The binder covers a patch of strands and loops on a cupin type-2 domain-containing protein from Haloferax sulfurifontis. Its fourth helix lies along a target loop containing prolines and histidines, while its first helix and the following loop reach the neighbouring strands.

Target sequence: MVEHAALADLPPVMHASVFETDRPKTVRLRLEAGDEVPAHSHPGFDIVFHVVDGRMELTLDGETHEVAAGELMRFGGDRDISPRAPVDCSAVLVFAPTADD

Starting binder: GKSFRELVLRSVYDEEAREFAKRALELIIEENGAEEAVERLSEEDLKELFRIFFTTLNEVEDNEEYDSLEEQVEAFAEIFYEKYGEEFREILNR

The predicted pose of the binder on its target:
Amino acid sequence: MVEHAALADLPPVMHASVFETDRPKTVRLRLEAGDEVPAHSHPGFDIVFHVVDGRMELTLDGETHEVAAGELMRFGGDRDISPRAPVDCSAVLVFAPTADD
Amino acid sequence: GKSFRELVLRSVYDEEAREFAKRALELIIEENGAEEAVERLSEEDLKELFRIFFTTLNEVEDNEEYDSLEEQVEAFAEIFYEKYGEEFREILNR
């Protein structure tokens, strides 16, 4: 099955599922300036984090990275992640299950 | 400031996850009579509670073995208390 989506069509909520499938799970994160999601993790996944508008400050296990529009980061979901918005921003996250072996 | 319940429910990805999150909040906060303790938490302590709670939500939500809401809620309780029970008690006693 093939799914096709436009980010512009997603509702203006903080998290929106991009596709119906969760293999891989694909989420659009949207933050307004001053927003922060507190630290949490996603055990069992590797995460590709692609900022598409604005810029985010992404804190991974207490270390902060600035990620601008057009930039990506990839990291293990066993890390604590806390995205913060210095400006209005959005990102697309892809959650890839880690290998059992 | 915003309540812990609002923070959790704002952060989930869809309506199915929201229903699960509501049941998990009821189980962990309401059934333990912890509402007042959670309301008086500092911002730092509230973020610590969010970390252990939301990480457990993610772990259960992403496990295909659980076929029903009831199974998810049971798994949440088991995993949360096994991994974070001591930390949860410490946070509430601050």

All structures and binding effects here come from computation, and none has been measured. Each step mutates the baseline, meaning the best binder so far.

## Step 1: Positions 11 and 26

With Ser11 to Asn and Glu26 to Asp, predicted affinity rises. In the first helix, Ser11 hydrogen-bonds to target His15 through backbone, whereas Asn11 rests against that histidine. Position 26 makes no lasting target contact, so Asn11 is the likelier contributor, though it isn't tested alone. Both mutations enter the baseline.

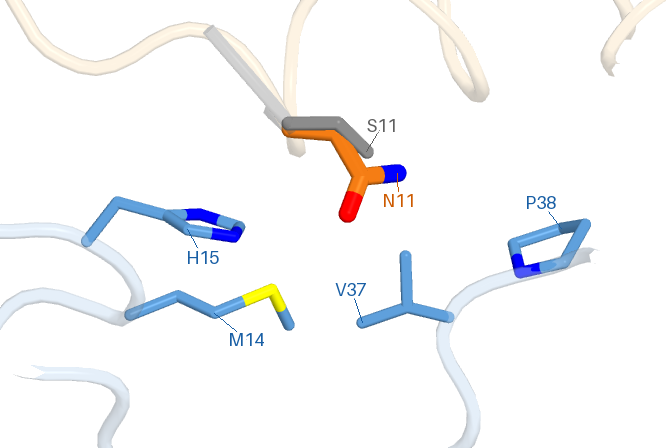
Ser11 to Asn near target Met14 and His15, with the old side chain gray, the new one orange and target residues blue. In every panel, a dashed line is a polar contact in that particular model; the discussion ignores those that don't recur across predictions.

## Step 2: Positions 11, 47 and 50

Asn11 to Gln, Lys47 to Arg and Phe50 to Pro give a far poorer predicted binder, with no reliable placement on the target. In the baseline, Lys47 pairs with target Glu36, and Phe50 lies against target Pro38 and His40. Proline removes that aromatic ring and may distort the fourth helix, making it the main suspect.

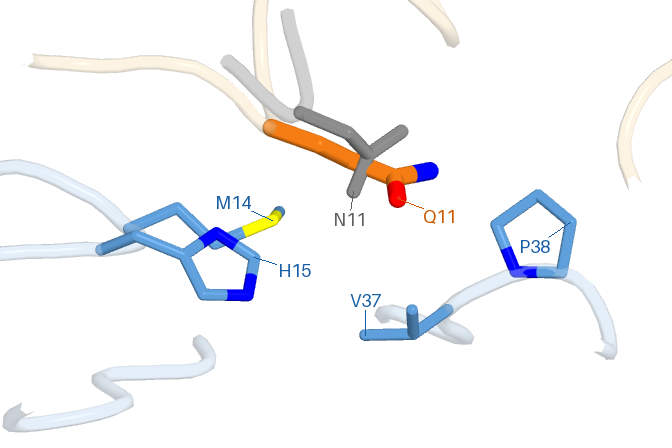
Asn11 to Gln beside target Met14, His15, Val37 and Pro38.

## Step 3: Position 10

Arg10 to Met is predicted to be tolerated, without a gain, so arginine stays. Methionine gives up the salt bridge to target Asp35 and only grazes target Met14 and His15, suggesting that this charge pair is dispensable.

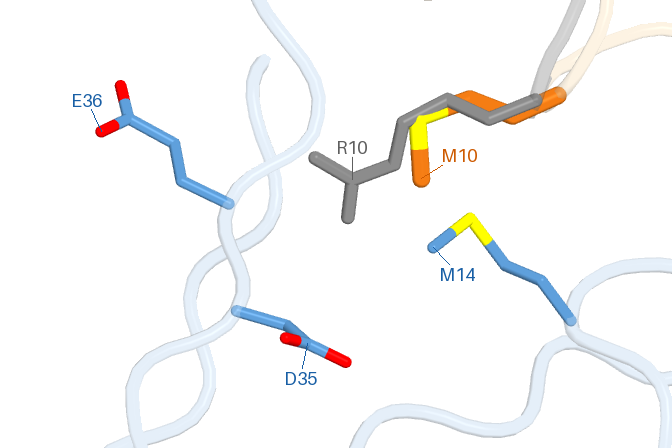
Arg10 to Met with target Met14, Asp35 and Glu36.

## Step 4: Positions 50, 54 and 59

Combining Phe50 to His, Phe54 to Leu and Glu59 to Asp is predicted to be severely damaging. Both baseline phenylalanines sit against target His40, while Glu59 hardly reaches target Pro43. A more polar ring and a nonaromatic side chain may cover the histidine poorly, but there is no dependable complex to check.

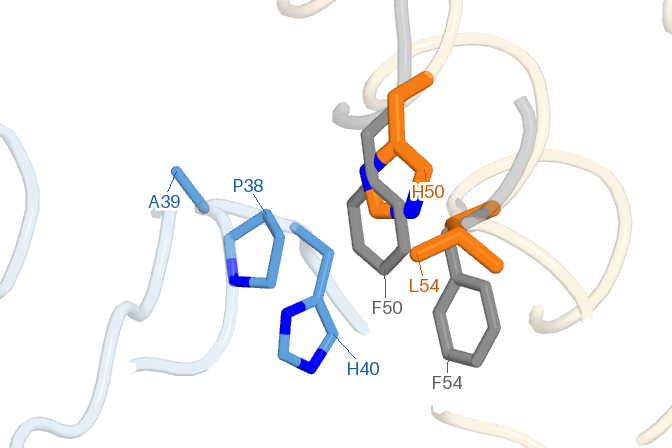
Phe50 to His and Phe54 to Leu by target Pro38, Ala39 and His40.

## Step 5: Positions 51 and 59

After Arg51 to Tyr and Glu59 to Asn, predicted affinity falls sharply, and the binder's position becomes uncertain. Arg51 normally lies against target Ala39 and Asp80. A flexible, positive side chain plausibly suits that acidic neighbour better than a rigid ring, although Asn59 could share the blame.

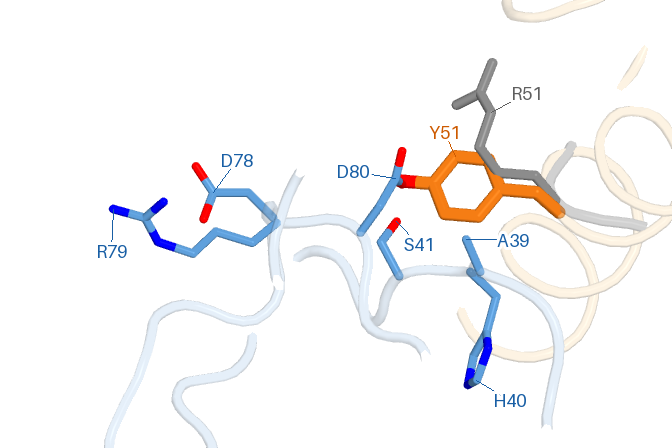
Arg51 to Tyr, overlaid on the earlier pose, near target Ala39 and Asp80.

## Step 6: Positions 13 and 50

Tyr13 to Leu with Phe50 to Val is predicted to diminish binding greatly. Baseline Tyr13 spans target His15, Lys25 and Val27, and Phe50 covers target Pro38 and His40. No convincing binding mode remains, perhaps because two separate patches lose an aromatic ring at once.

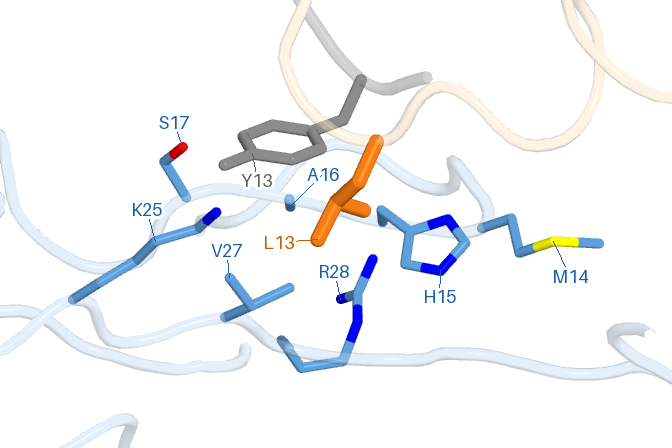
Tyr13 to Leu, overlaid on the earlier pose, among target His15, Lys25 and Val27.

## Step 7: Position 62

Asp62 to Leu is predicted to boost binding and is carried forward. Aspartate forms a salt bridge with target Lys25 and touches target Phe45. From the same spot on the fourth helix, leucine nestles against target Lys25, His42, Phe45 and Phe95. Those rings and lysine's hydrocarbon stem apparently favor a nonpolar partner, which avoids the cost of stripping water from a carboxylate.

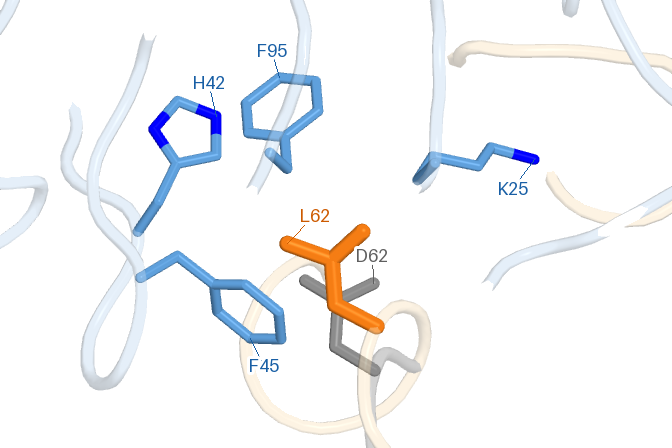
Asp62 to Leu amid target Lys25, His42, Phe45 and Phe95.

## Step 8: Positions 12, 59 and 64

Together, Val12 to Ala, Glu59 to Arg and Glu64 to Pro are predicted to be advantageous, and all three join the baseline. Arg59 settles onto target Pro43, which glutamate only brushes. Pro64 gives up a salt bridge to target Arg23, and position 12 still just skims target His15. Better packing or a stiffer binder loop could explain the gain, but the effects aren't separated.

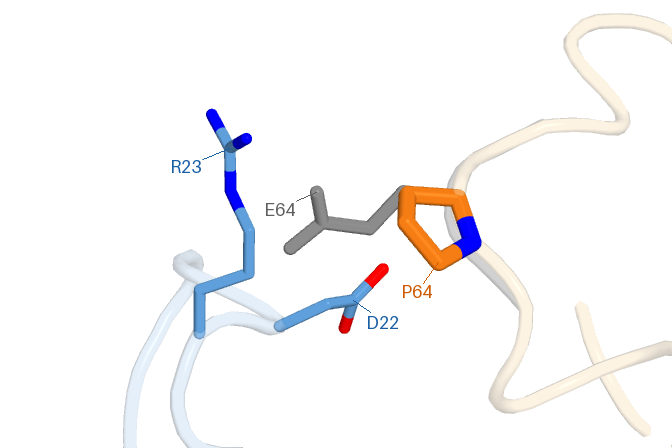
Glu64 to Pro near target Asp22 and Arg23.

## Step 9: Position 54

Phe54 to Trp makes a much poorer predicted binder. Either ring contacts target His40, so the local contacts don't explain the drop. Elsewhere, binder Asp14 loses its packing against target Ser17, hinting that the larger ring shifts how the binder sits.

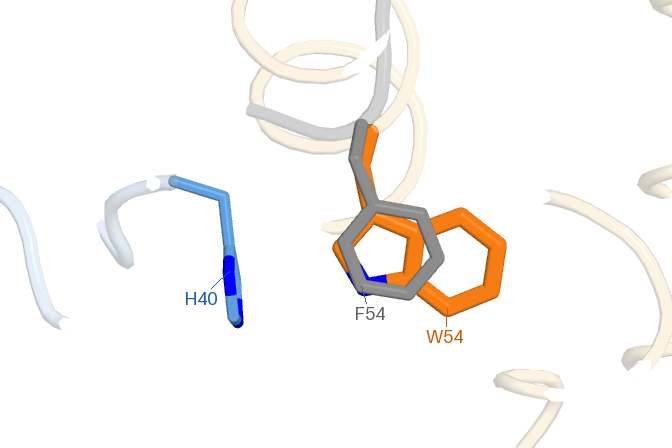
Phe54 to Trp beside target His40.

## Step 10: Positions 54 and 77

Pairing Phe54 to Trp with Ala77 to Gly is predicted to be highly damaging. Trp54 still meets target His40, but binder Tyr13 and Asp14 lose packing against target Phe95 and Ser17, respectively. Position 77 has no stable target contact, and step 9 shows that tryptophan alone suffices for a large loss.

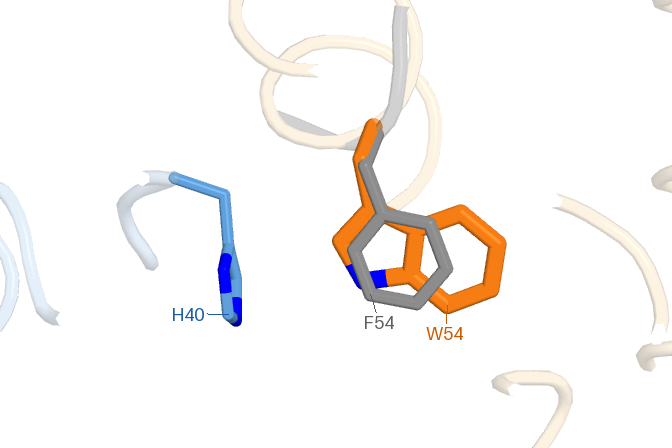
Target His40 with the Phe54 to Trp mutation.

## Step 11: Positions 2, 18 and 28

With Lys2 to Arg, Arg18 to Gly and Ile28 to Leu, predicted affinity falls. None of these positions consistently touches the target, yet binder Lys47 loses its contacts with target Glu36 and Pro38. The cause is unclear, though glycine may loosen the second helix.

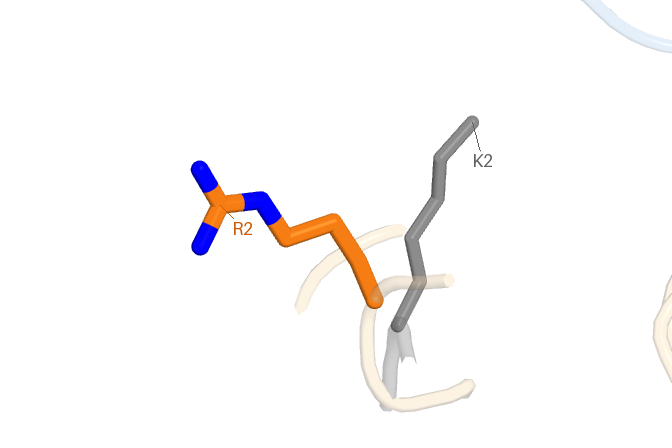
Lys2 to Arg, with no target residue close enough to show.

## Step 12: Positions 11 and 62

Asn11 to Ala plus Leu62 to Asp yields a poorer predicted binder. Ala11 trades packing against target His15 for a backbone hydrogen bond, and Asp62 restores the salt bridge to target Lys25. Binder Tyr13 and Asp14 also lose contacts with target Ser17. This agrees with the preference for leucine in step 7, although Ala11 may contribute.

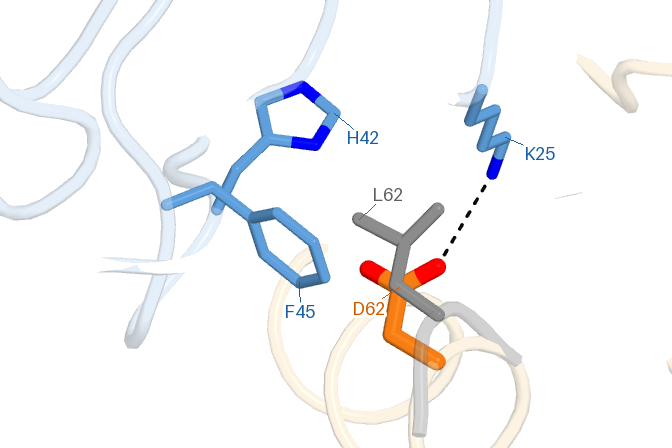
Leu62 to Asp with target Lys25, His42 and Phe45.

## Step 13: Positions 14, 51 and 55

Asp14 to Tyr, Arg51 to Lys and Thr55 to Met are predicted to diminish binding drastically, leaving no trustworthy complex. In the baseline, Asp14 hydrogen-bonds to target Ser17 and pairs with target Lys25, while Thr55 bonds to both the backbone and side chain of target Ser41. Bulkier replacements probably disrupt these close polar contacts, and lysine may fit differently against target Ala39 and Asp80.

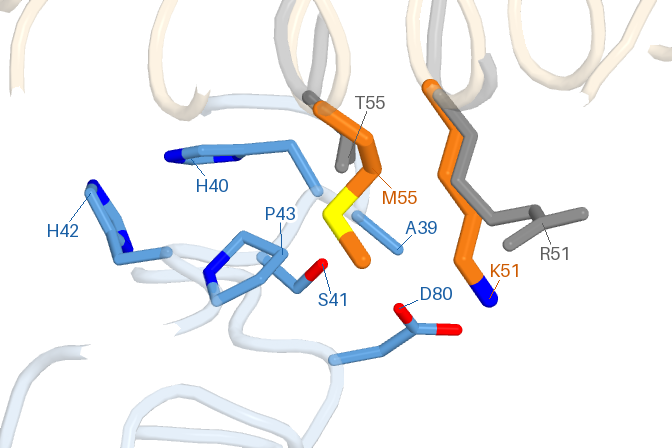
Thr55 to Met and Arg51 to Lys, overlaid on the earlier pose, near target Ala39, Ser41 and Asp80.

## Step 14: Positions 59, 62 and 64

The set Arg59 to Glu, Leu62 to Asn and Pro64 to Glu is predicted to be damaging. Glu64 recovers its salt bridge with target Arg23, but Glu59 scarcely reaches target Pro43, and Asn62 keeps target Phe45 while losing target Lys25. The regained charge pair seemingly cannot offset the lost packing.

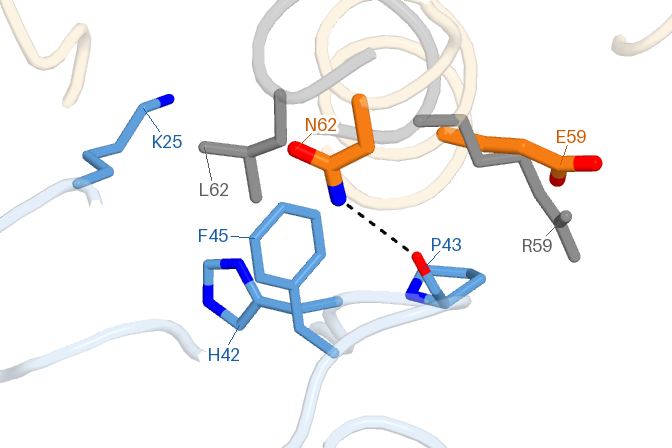
Leu62 to Asn and Arg59 to Glu by target Lys25, Pro43 and Phe45.

## Step 15: Positions 2 and 72

Lys2 to Arg and Gln72 to Lys leave predicted affinity essentially unchanged, and the baseline stands. Neither position engages the target steadily. The salt bridge from binder Lys47 to target Glu36 disappears, which suggests that neither its loss nor Arg2 alone explains step 11.

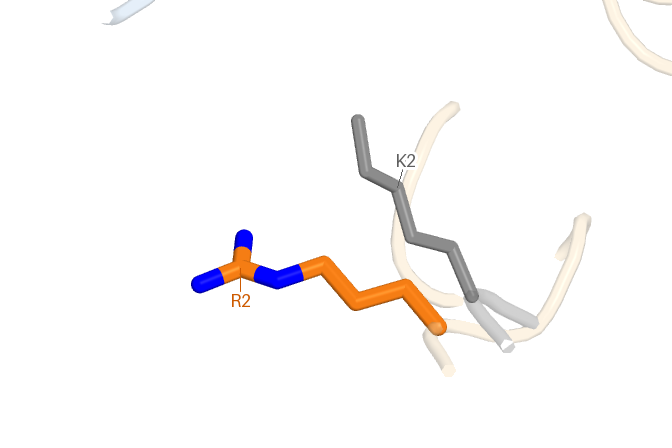
Lys2 to Arg, too far from the target for any of its residues to appear.

## Step 16: Positions 47 and 62

With Lys47 to Tyr and Leu62 to Arg, predicted affinity falls steeply. Tyr47 retains contact with target Pro38 but cannot form the salt bridge to target Glu36. Arg62 touches target Phe45 but no longer target Lys25, whose positive charge may repel it. Binder Tyr13 and Asp14 again lose contacts with target Ser17. Either mutation could be responsible.

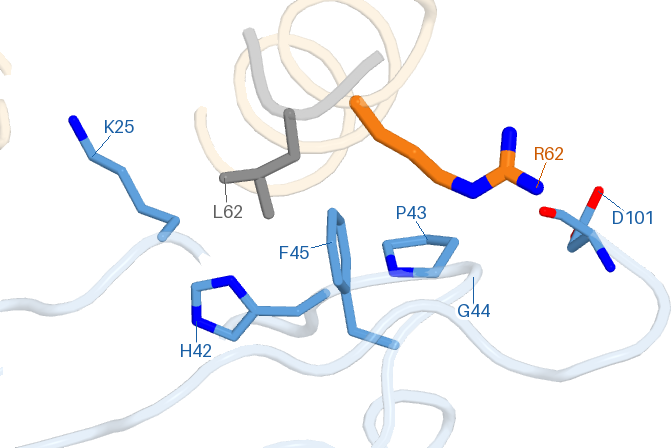
Leu62 to Arg near target Lys25, His42 and Phe45.

## What this target wants

The best design is the baseline from step 8, a far better predicted binder than the start. It carries Ser11 to Asn, Val12 to Ala, Glu26 to Asp, Glu59 to Arg, Asp62 to Leu and Glu64 to Pro.

Final binder: GKSFRELVLRNAYDEEAREFAKRALDLIIEENGAEEAVERLSEEDLKELFRIFFTTLNRVELNPEYDSLEEQVEAFAEIFYEKYGEEFREILNR

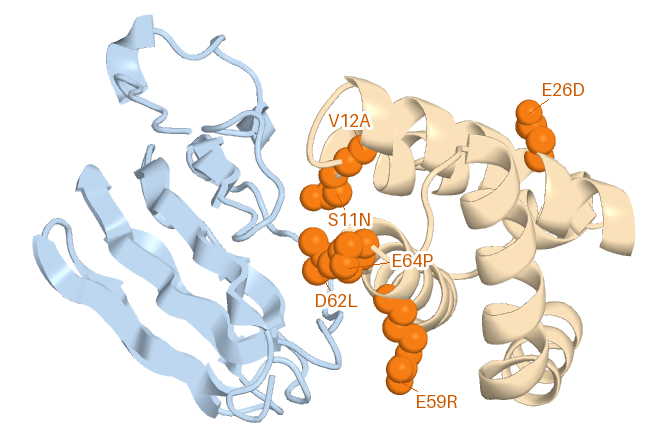
The final complex, with the target pale blue, the binder pale orange and side chains that differ from the start as orange spheres.

The predictions favor a fourth helix that fits closely along the target loop, with phenylalanines at 50 and 54 against target His40, Arg51 by target Asp80, and small polar Thr55 and Asn58 bonding to target Ser41. They also favor aromatic Tyr13 and acidic Asp14 around target Ser17 and Lys25. Much of this rests on contacts and combined mutations, as does the case for Asn11 and Arg59.

The clearest preferences, each isolated by a single mutation, are nonpolar leucine over aspartate at 62 and phenylalanine over tryptophan at 54. Salt bridges from binder positions 10, 47 and 64 look less important than packing. The predictions argue against extra bulk at 54 and charged or polar residues at 62 and, more tentatively, against shrinking the interface aromatics or putting proline or glycine into helices.